Biochemist: How does a small protein grip a surface that offers both greasy side chains and backbone groups in need of hydrogen bonds? That is the problem at this site on 5-hydroxyisourate hydrolase.

The target sequence is: MISTHILDTNLGKPAAQVEVKLFHAATHELIATAITNQDGRVSDFGIKNLGKGAYQLEFEVAPYFSSQQIKTFFPRVCIQFFIEDTNQHYHIPLLISPFAYSTYRGS

The starting minibinder, 70 residues long, is: RHRLVDALAAAGPEEATIVIPEDKDDEQIRRYAESFLAELREFARRRNYDIRVVRDPRREIATVRLRRRN

Co-folded model of the target and the binder:
Amino acid sequence: MISTHILDTNLGKPAAQVEVKLFHAATHELIATAITNQDGRVSDFGIKNLGKGAYQLEFEVAPYFSSQQIKTFFPRVCIQFFIEDTNQHYHIPLLISPFAYSTYRGS
Amino acid sequence: RHRLVDALAAAGPEEATIVIPEDKDDEQIRRYAESFLAELREFARRRNYDIRVVRDPRREIATVRLRRRN
Repeated sequence: MISTHILDTNLGKPAAQVEVKLFHAATHELIATAITNQDGRVSDFGIKNLGKGAYQLEFEVAPYFSSQQIKTFFPRVCIQFFIEDTNQHYHIPLLISPFAYSTYRGS
Repeated sequence: RHRLVDALAAAGPEEATIVIPEDKDDEQIRRYAESFLAELREFARRRNYDIRVVRDPRREIATVRLRRRN
């Protein structure tokens, strides 16, 4: 199970309406697409089973900032991560600003 | 100064990765990067994180990795 939460640290609020795509990292095969809600969250991607392996989340941050007429350095943010225990929940938060981002594994 | 650092402080992670632009030929980006790195180093010192900065001039970024000490 994979979830994410995007916080816009430029405005100090959740980043809503951001498209997020999930891929197999090795093949770049698209697994799912979702859009963050008003709280900046995707709680799950509607996926039944994910095996062990490397995955990638891609966050379409440029359209998000351009809708506010803000330039950003990043066209999209790509975060790769491993799933080793298929019974665990993987929460991957993203902190964004126009010229920086940060991720960590949250709870 | 940078709200991203405040958000990291509130989250309190064991490890974090921060990516910032670094373009030696753009003064505005250079000043932003210097200010942000200085704030991150101070944050790491105050909150007991090891900090590692890896620069990639081909991609024009700096990657900062924080890892909480013992």

Structural biologist: Every structure and binding effect we discuss is computed rather than measured. Initially, the binder's first helix lies against target Thr9, Leu95 and Tyr104, while its first strand pairs with the backbone of target Tyr101 and Thr103. Each candidate mutates the working design, meaning the best binder so far, and is compared with it.

Biochemist: What do R3P and V19M do together?

Structural biologist: They are predicted to be harmful. Arg3 originally rests against target Thr9, and Val19 against target Phe74 and Tyr101, but the candidate cannot be placed reliably. Proline may disturb the first helix, or methionine may suit the strand less well than valine.

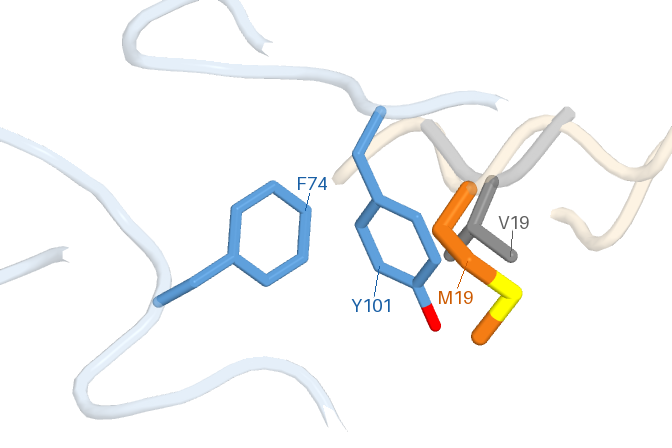
V19M is shown with the old side chain in gray, the new one in orange, and target Phe74 and Tyr101 in blue. Each close-up shows one of several predicted models, with close polar atoms joined by dashes; the text goes by what most predictions agree on, which may be fewer bonds.

Biochemist: What about R59F?

Structural biologist: This is also predicted to be harmful. Arg59 sits in a binder loop and only grazes target Phe73. No dependable binding geometry emerges with phenylalanine, and such a marginal original contact does not explain why.

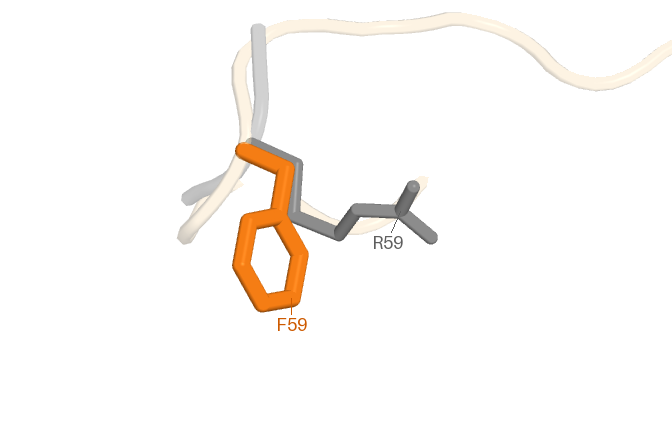
R59F is shown with no target residue near enough to draw.

Biochemist: And V19I with F36D?

Structural biologist: The pair is predicted to be harmful. Val19 meets target Phe74 and Tyr101, and Phe36 in the second helix covers target Ala100; where their replacements sit is uncertain. Putting a charge in a nonpolar contact could be costly, although the bulkier isoleucine may contribute.

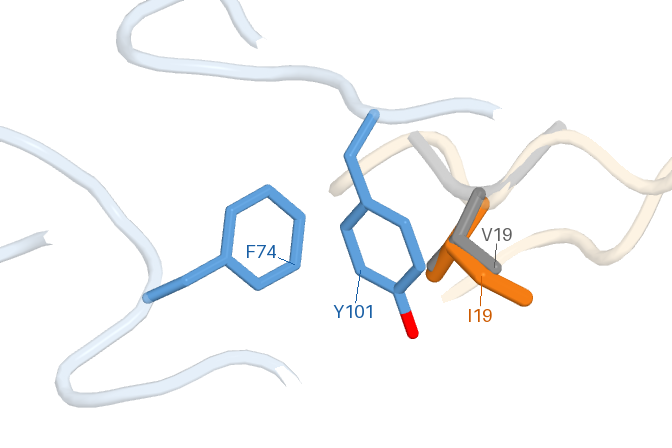
V19I is laid onto the earlier design's pose beside target Phe74 and Tyr101.

Biochemist: How do L8P and A11L fare?

Structural biologist: They are predicted to be harmful, so we still have the starting design. Both original residues touch target Tyr104 from the first helix, and Leu8 also reaches target Leu95. The candidate has no convincing placement. Proline lacks the amide hydrogen used in helical bonding, and leucine might crowd the space that alanine occupies.

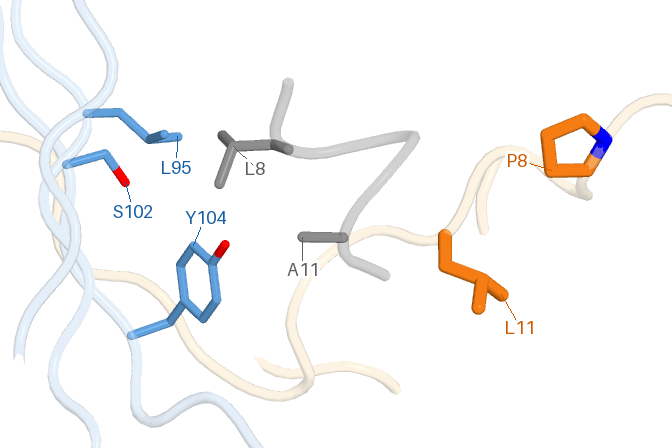
L8P and A11L are laid onto the earlier design's pose near target Leu95, Ser102 and Tyr104.

Biochemist: What happens with D23P?

Structural biologist: It is predicted to be very helpful and enters the working design. Asp23, in the loop after the first strand, has no persistent target contact, whereas proline rests against target Phe73. At the strand's other end, binder Glu14 and Glu15 gain backbone hydrogen bonds with target Arg105, and Glu14 meets target Gly106. Proline plausibly offers the aromatic ring a nonpolar partner while stiffening the loop.

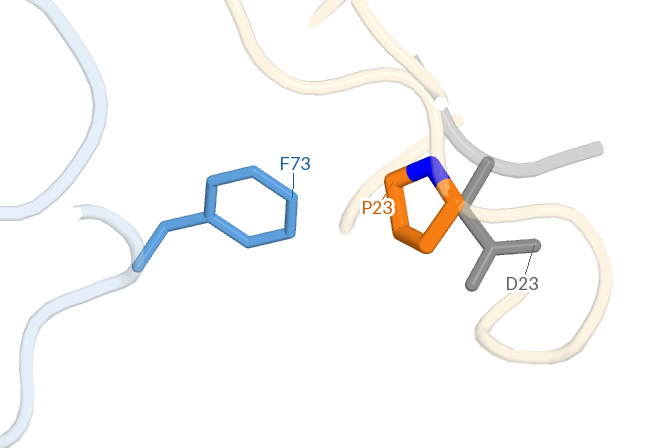
D23P is shown beside target Phe73.

Biochemist: From there, what about P13T and E14Y?

Structural biologist: Together they are predicted to be very harmful. Pro13 lies against target Tyr104, and Glu14 pairs with the backbone of target Arg105. The new contacts are uncertain. Losing proline's rigidity could loosen the entry into the strand, but tyrosine's part cannot be separated out.

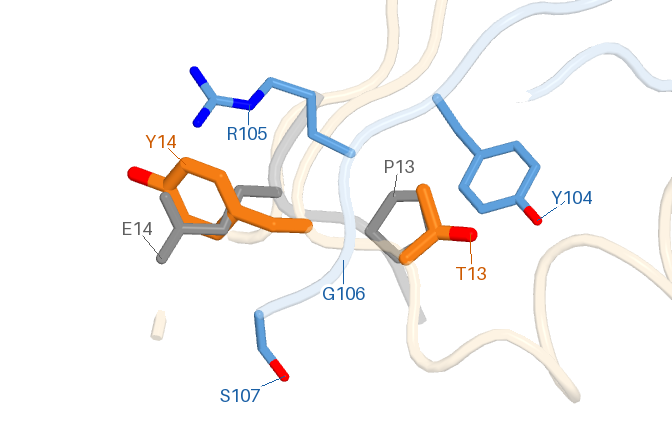
P13T and E14Y are shown with target Tyr104, Arg105, Gly106 and Ser107.

Biochemist: And L4F with E60D?

Structural biologist: That candidate is predicted to be harmful. Like leucine, Phe4 touches target Thr9, Leu95, Ala100, Tyr101 and Ser102, but binder Arg3 loses its packing against Thr9. In the third strand, Asp60 skims target Phe73 just as glutamate does. The larger ring may nudge the helix, though neither mutation is tested alone.

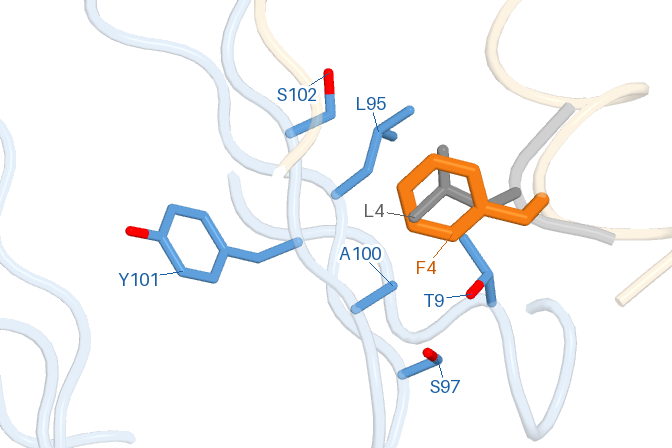
L4F is shown among target Thr9, Leu95, Ser97, Ala100, Tyr101 and Ser102.

Biochemist: What comes of R3A and I61N?

Structural biologist: They are predicted to be very harmful. In the working design, Arg3 touches target Thr9 and hydrogen-bonds to the backbone of target Asn10, while Ile61 brushes target Phe73 and Phe74. No reliable complex emerges. Alanine cannot make that side-chain bond, and polar asparagine may support the third strand poorly.

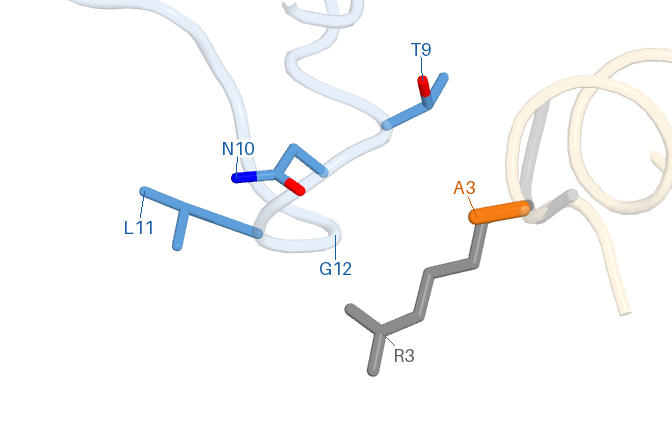
R3A is shown with target Thr9, Asn10, Leu11 and Gly12.

Biochemist: How about L4R by itself?

Structural biologist: It is predicted to be very harmful. Leu4 nestles into the target patch around Leu95 and Ala100, and with arginine the binder's position becomes uncertain. A long, charged side chain probably pays heavily for shedding water in that largely nonpolar space.

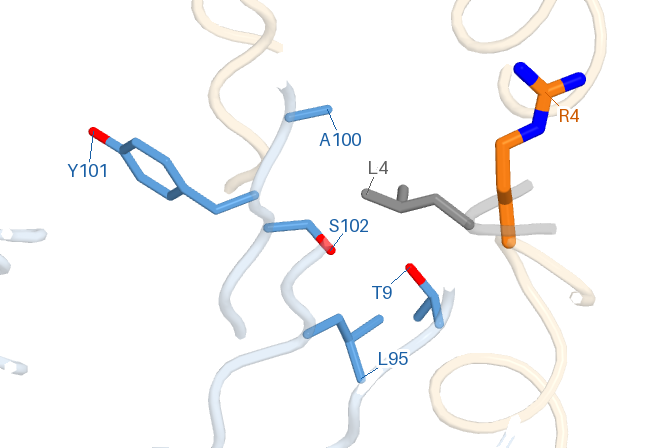
L4R is shown among target Thr9, Leu95, Ala100, Tyr101 and Ser102.

Biochemist: What do R3D and E15H do?

Structural biologist: The combination is predicted to be harmful. Asp3 still touches target Thr9 but lacks the hydrogen bond to target Asn10. His15 keeps the backbone pairing with target Arg105 but loses glutamate's salt bridge to it. Binder Leu4 and Ile29 also lose contact with target Leu95 and Phe99, respectively. Any of these losses could matter.

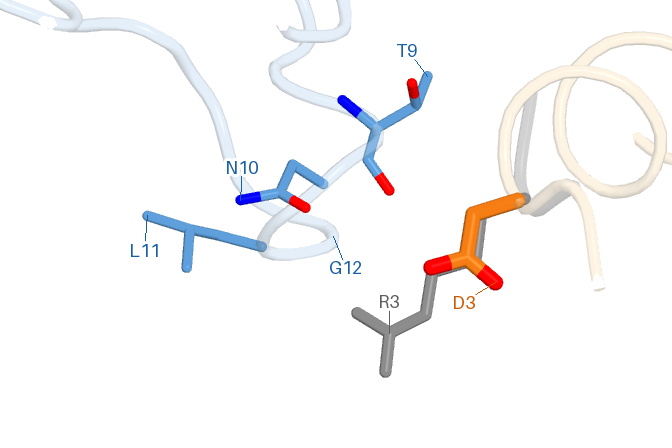
R3D is shown with target Thr9, Asn10, Leu11 and Gly12.

Biochemist: And I29L?

Structural biologist: It is predicted to be harmless, leaving things about level, and is not kept. Ile29 in the second helix touches target Phe99; leucine does too, and also reaches target Phe73. Either hydrophobic shape seems adequate, and the extra contact brings no evident advantage.

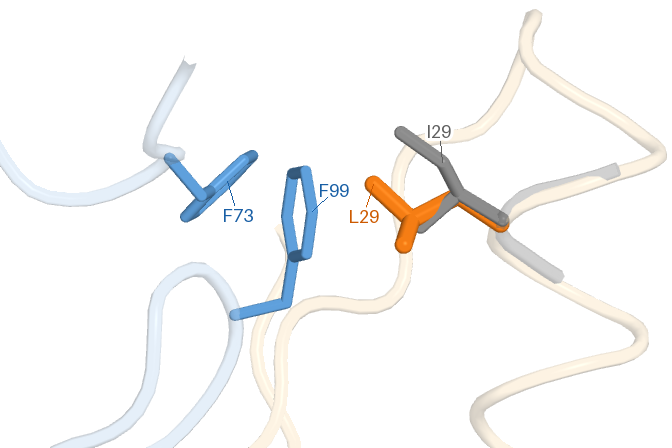
I29L is shown beside target Phe73 and Phe99.

Biochemist: What about I18V with F36L?

Structural biologist: This pair is predicted to be very helpful, and both carry forward. Val18 retains isoleucine's contact with target Ser102, while Leu36 only skims target Ala100, where phenylalanine sits snugly. Binder Arg3 picks up target Leu11, and binder Leu8 regains target Tyr104, although the Glu15 salt bridge and the Val19 contact with target Phe74 disappear. Smaller side chains may let the binder settle more comfortably, but neither mutation can take sole credit.

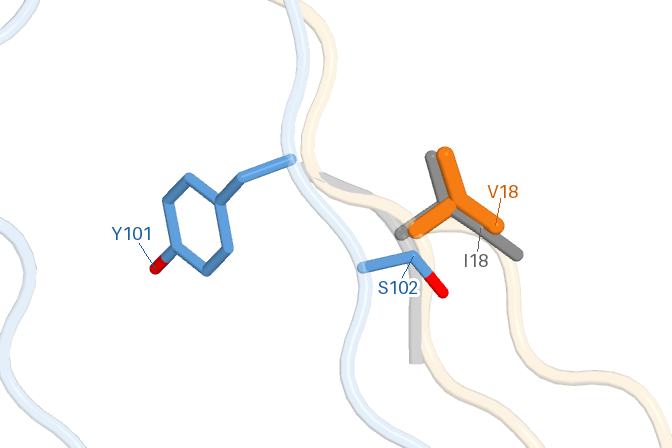
I18V is shown with target Tyr101 and Ser102.

Biochemist: How do P21E and R68P fare?

Structural biologist: They are predicted to be very harmful. Pro21 touches target Phe73, Phe74 and Phe99. Glutamate loses Phe74, which binder Val19 regains, and adds a backbone hydrogen bond with Phe99. Binder position 68 has no lasting target contact either way. These contacts hardly explain the result; charge beside aromatic rings, or proline disrupting the third strand, might.

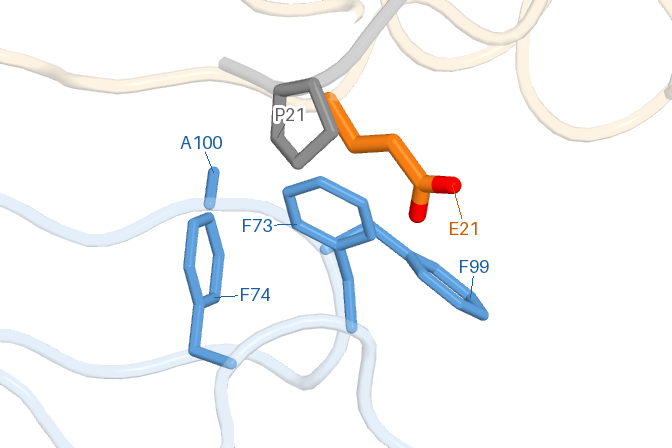
P21E is shown with target Phe73, Phe74, Phe99 and Ala100.

Biochemist: What does V19R do alone?

Structural biologist: It is predicted to be very harmful. Arginine keeps valine's packing and backbone pairing with target Tyr101 and even adds a hydrogen bond to it. However, binder Glu14 and Glu15 lose their backbone bonds with target Arg105, and binder Ala16 leaves target Tyr104. Accommodating arginine apparently disturbs the pairing farther along the strand.

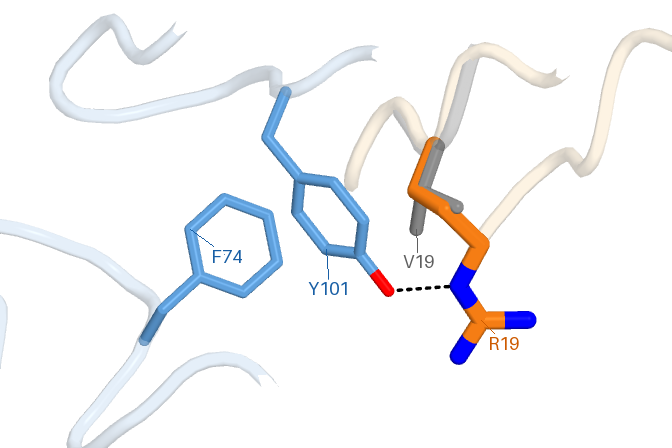
V19R is shown beside target Phe74 and Tyr101.

Biochemist: And P21A with E60Q?

Structural biologist: They are predicted to be helpful, and both join the working design. Ala21 keeps target Phe73 and Phe99 and gains a backbone hydrogen bond with Phe99, while target Phe74 passes to binder Val19. Gln60 rests against target Phe73, where glutamate has no consistent contact. Unlike proline, alanine has an amide hydrogen to extend the strand pairing. Yet Glu21 makes that bond too, so it guarantees nothing, and Gln60 may share the credit.

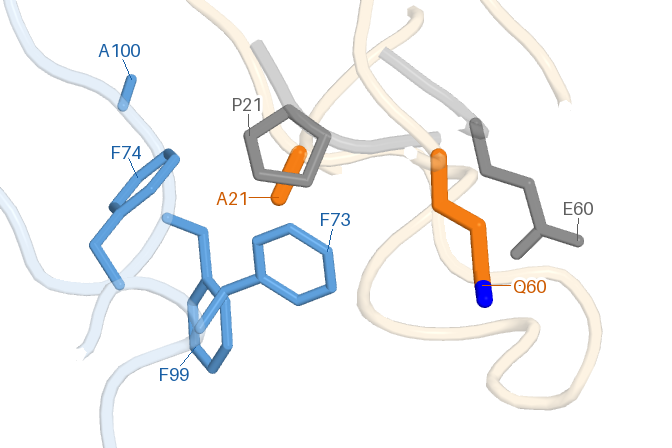
P21A and E60Q are shown with target Phe73, Phe74, Phe99 and Ala100.

Biochemist: What happens with R3Y and I20Y?

Structural biologist: The candidate is predicted to be harmless but no better, so the working design stands. Tyr3 lies along target Thr9 through Gly12, without arginine's hydrogen bond to Asn10. Ile20 only brushes target Phe99 and Ala100, whereas Tyr20 sits against Ala100, as binder Tyr32 now does. Added packing may offset the lost bond.

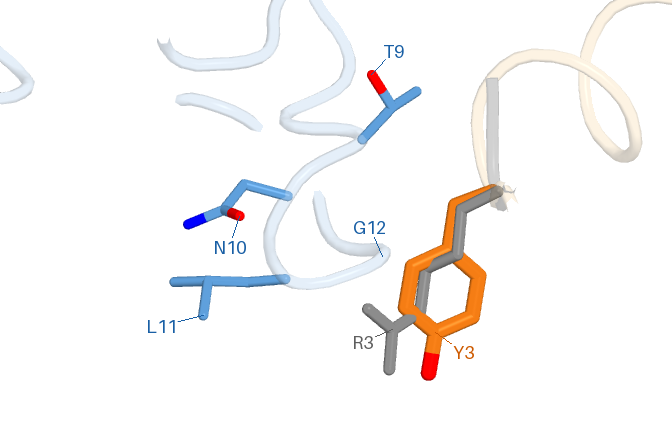
R3Y is shown with target Thr9, Asn10, Leu11 and Gly12.

Biochemist: What about P23V and P57A?

Structural biologist: They are predicted to be harmless, making little difference, and are not kept. Pro23 by now only grazes target Phe73, and valine makes fuller contact. Binder loop position 57 has no stable target contact in either form, while binder Tyr32 gains target Ala100. Proline thus seems dispensable at position 23, where nonpolar character, or simply removing aspartate, may matter more than rigidity.

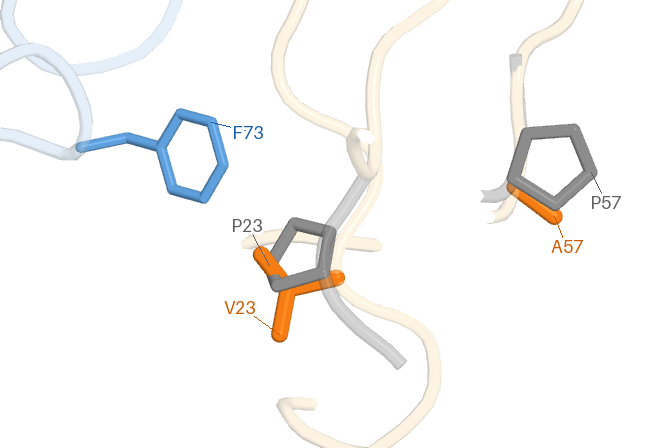
P23V and P57A are shown with target Phe73.

Biochemist: Which design comes out best overall?

Structural biologist: The one carrying I18V, P21A, D23P, F36L and E60Q. It is predicted to be far better than the start, with a confidently modelled interface.

Its sequence is: RHRLVDALAAAGPEEATVVIAEPKDDEQIRRYAESLLAELREFARRRNYDIRVVRDPRRQIATVRLRRRN

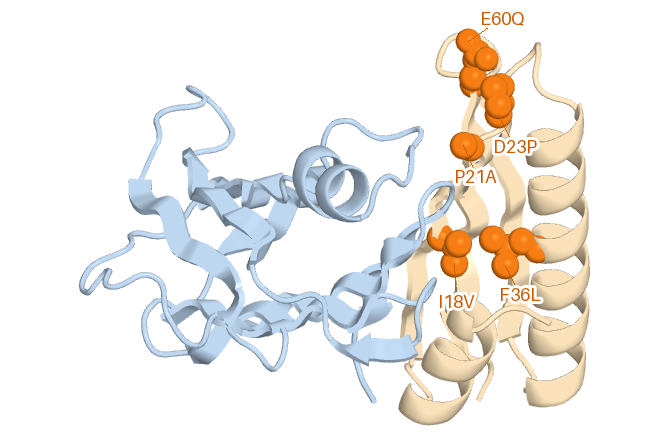
The whole final complex is shown with the target in pale blue, the binder in pale orange, and side chains that differ from the start as orange spheres.

Biochemist: So what does this target want from a binder?

Structural biologist: The predictions favor a strand whose backbone pairs with target Arg105, Thr103, Tyr101 and Phe99, through binder positions 14, 15, 17, 19 and 21. Compact Val19 and Ala21 suit the aromatic surface, and Glu15 offers target Arg105 an opposite charge. Alongside, they favor a helix presenting Leu4, Ala7, Leu8 and Ala11 toward target Leu95 and Tyr104, followed by Pro13, with arginine or perhaps tyrosine at position 3 reaching the target's Thr9 loop.

Near target Phe73 and Phe99, nonpolar residues at binder positions 23 and 29 do well. Val18 with Leu36, and Ala21 with Gln60, are supported only as pairs. The clearest thing to avoid is arginine at position 4 or 19. Paired mutations also caution against new prolines in helices or strands, extra bulk at position 4, and acidic residues at positions 3, 21 and 36.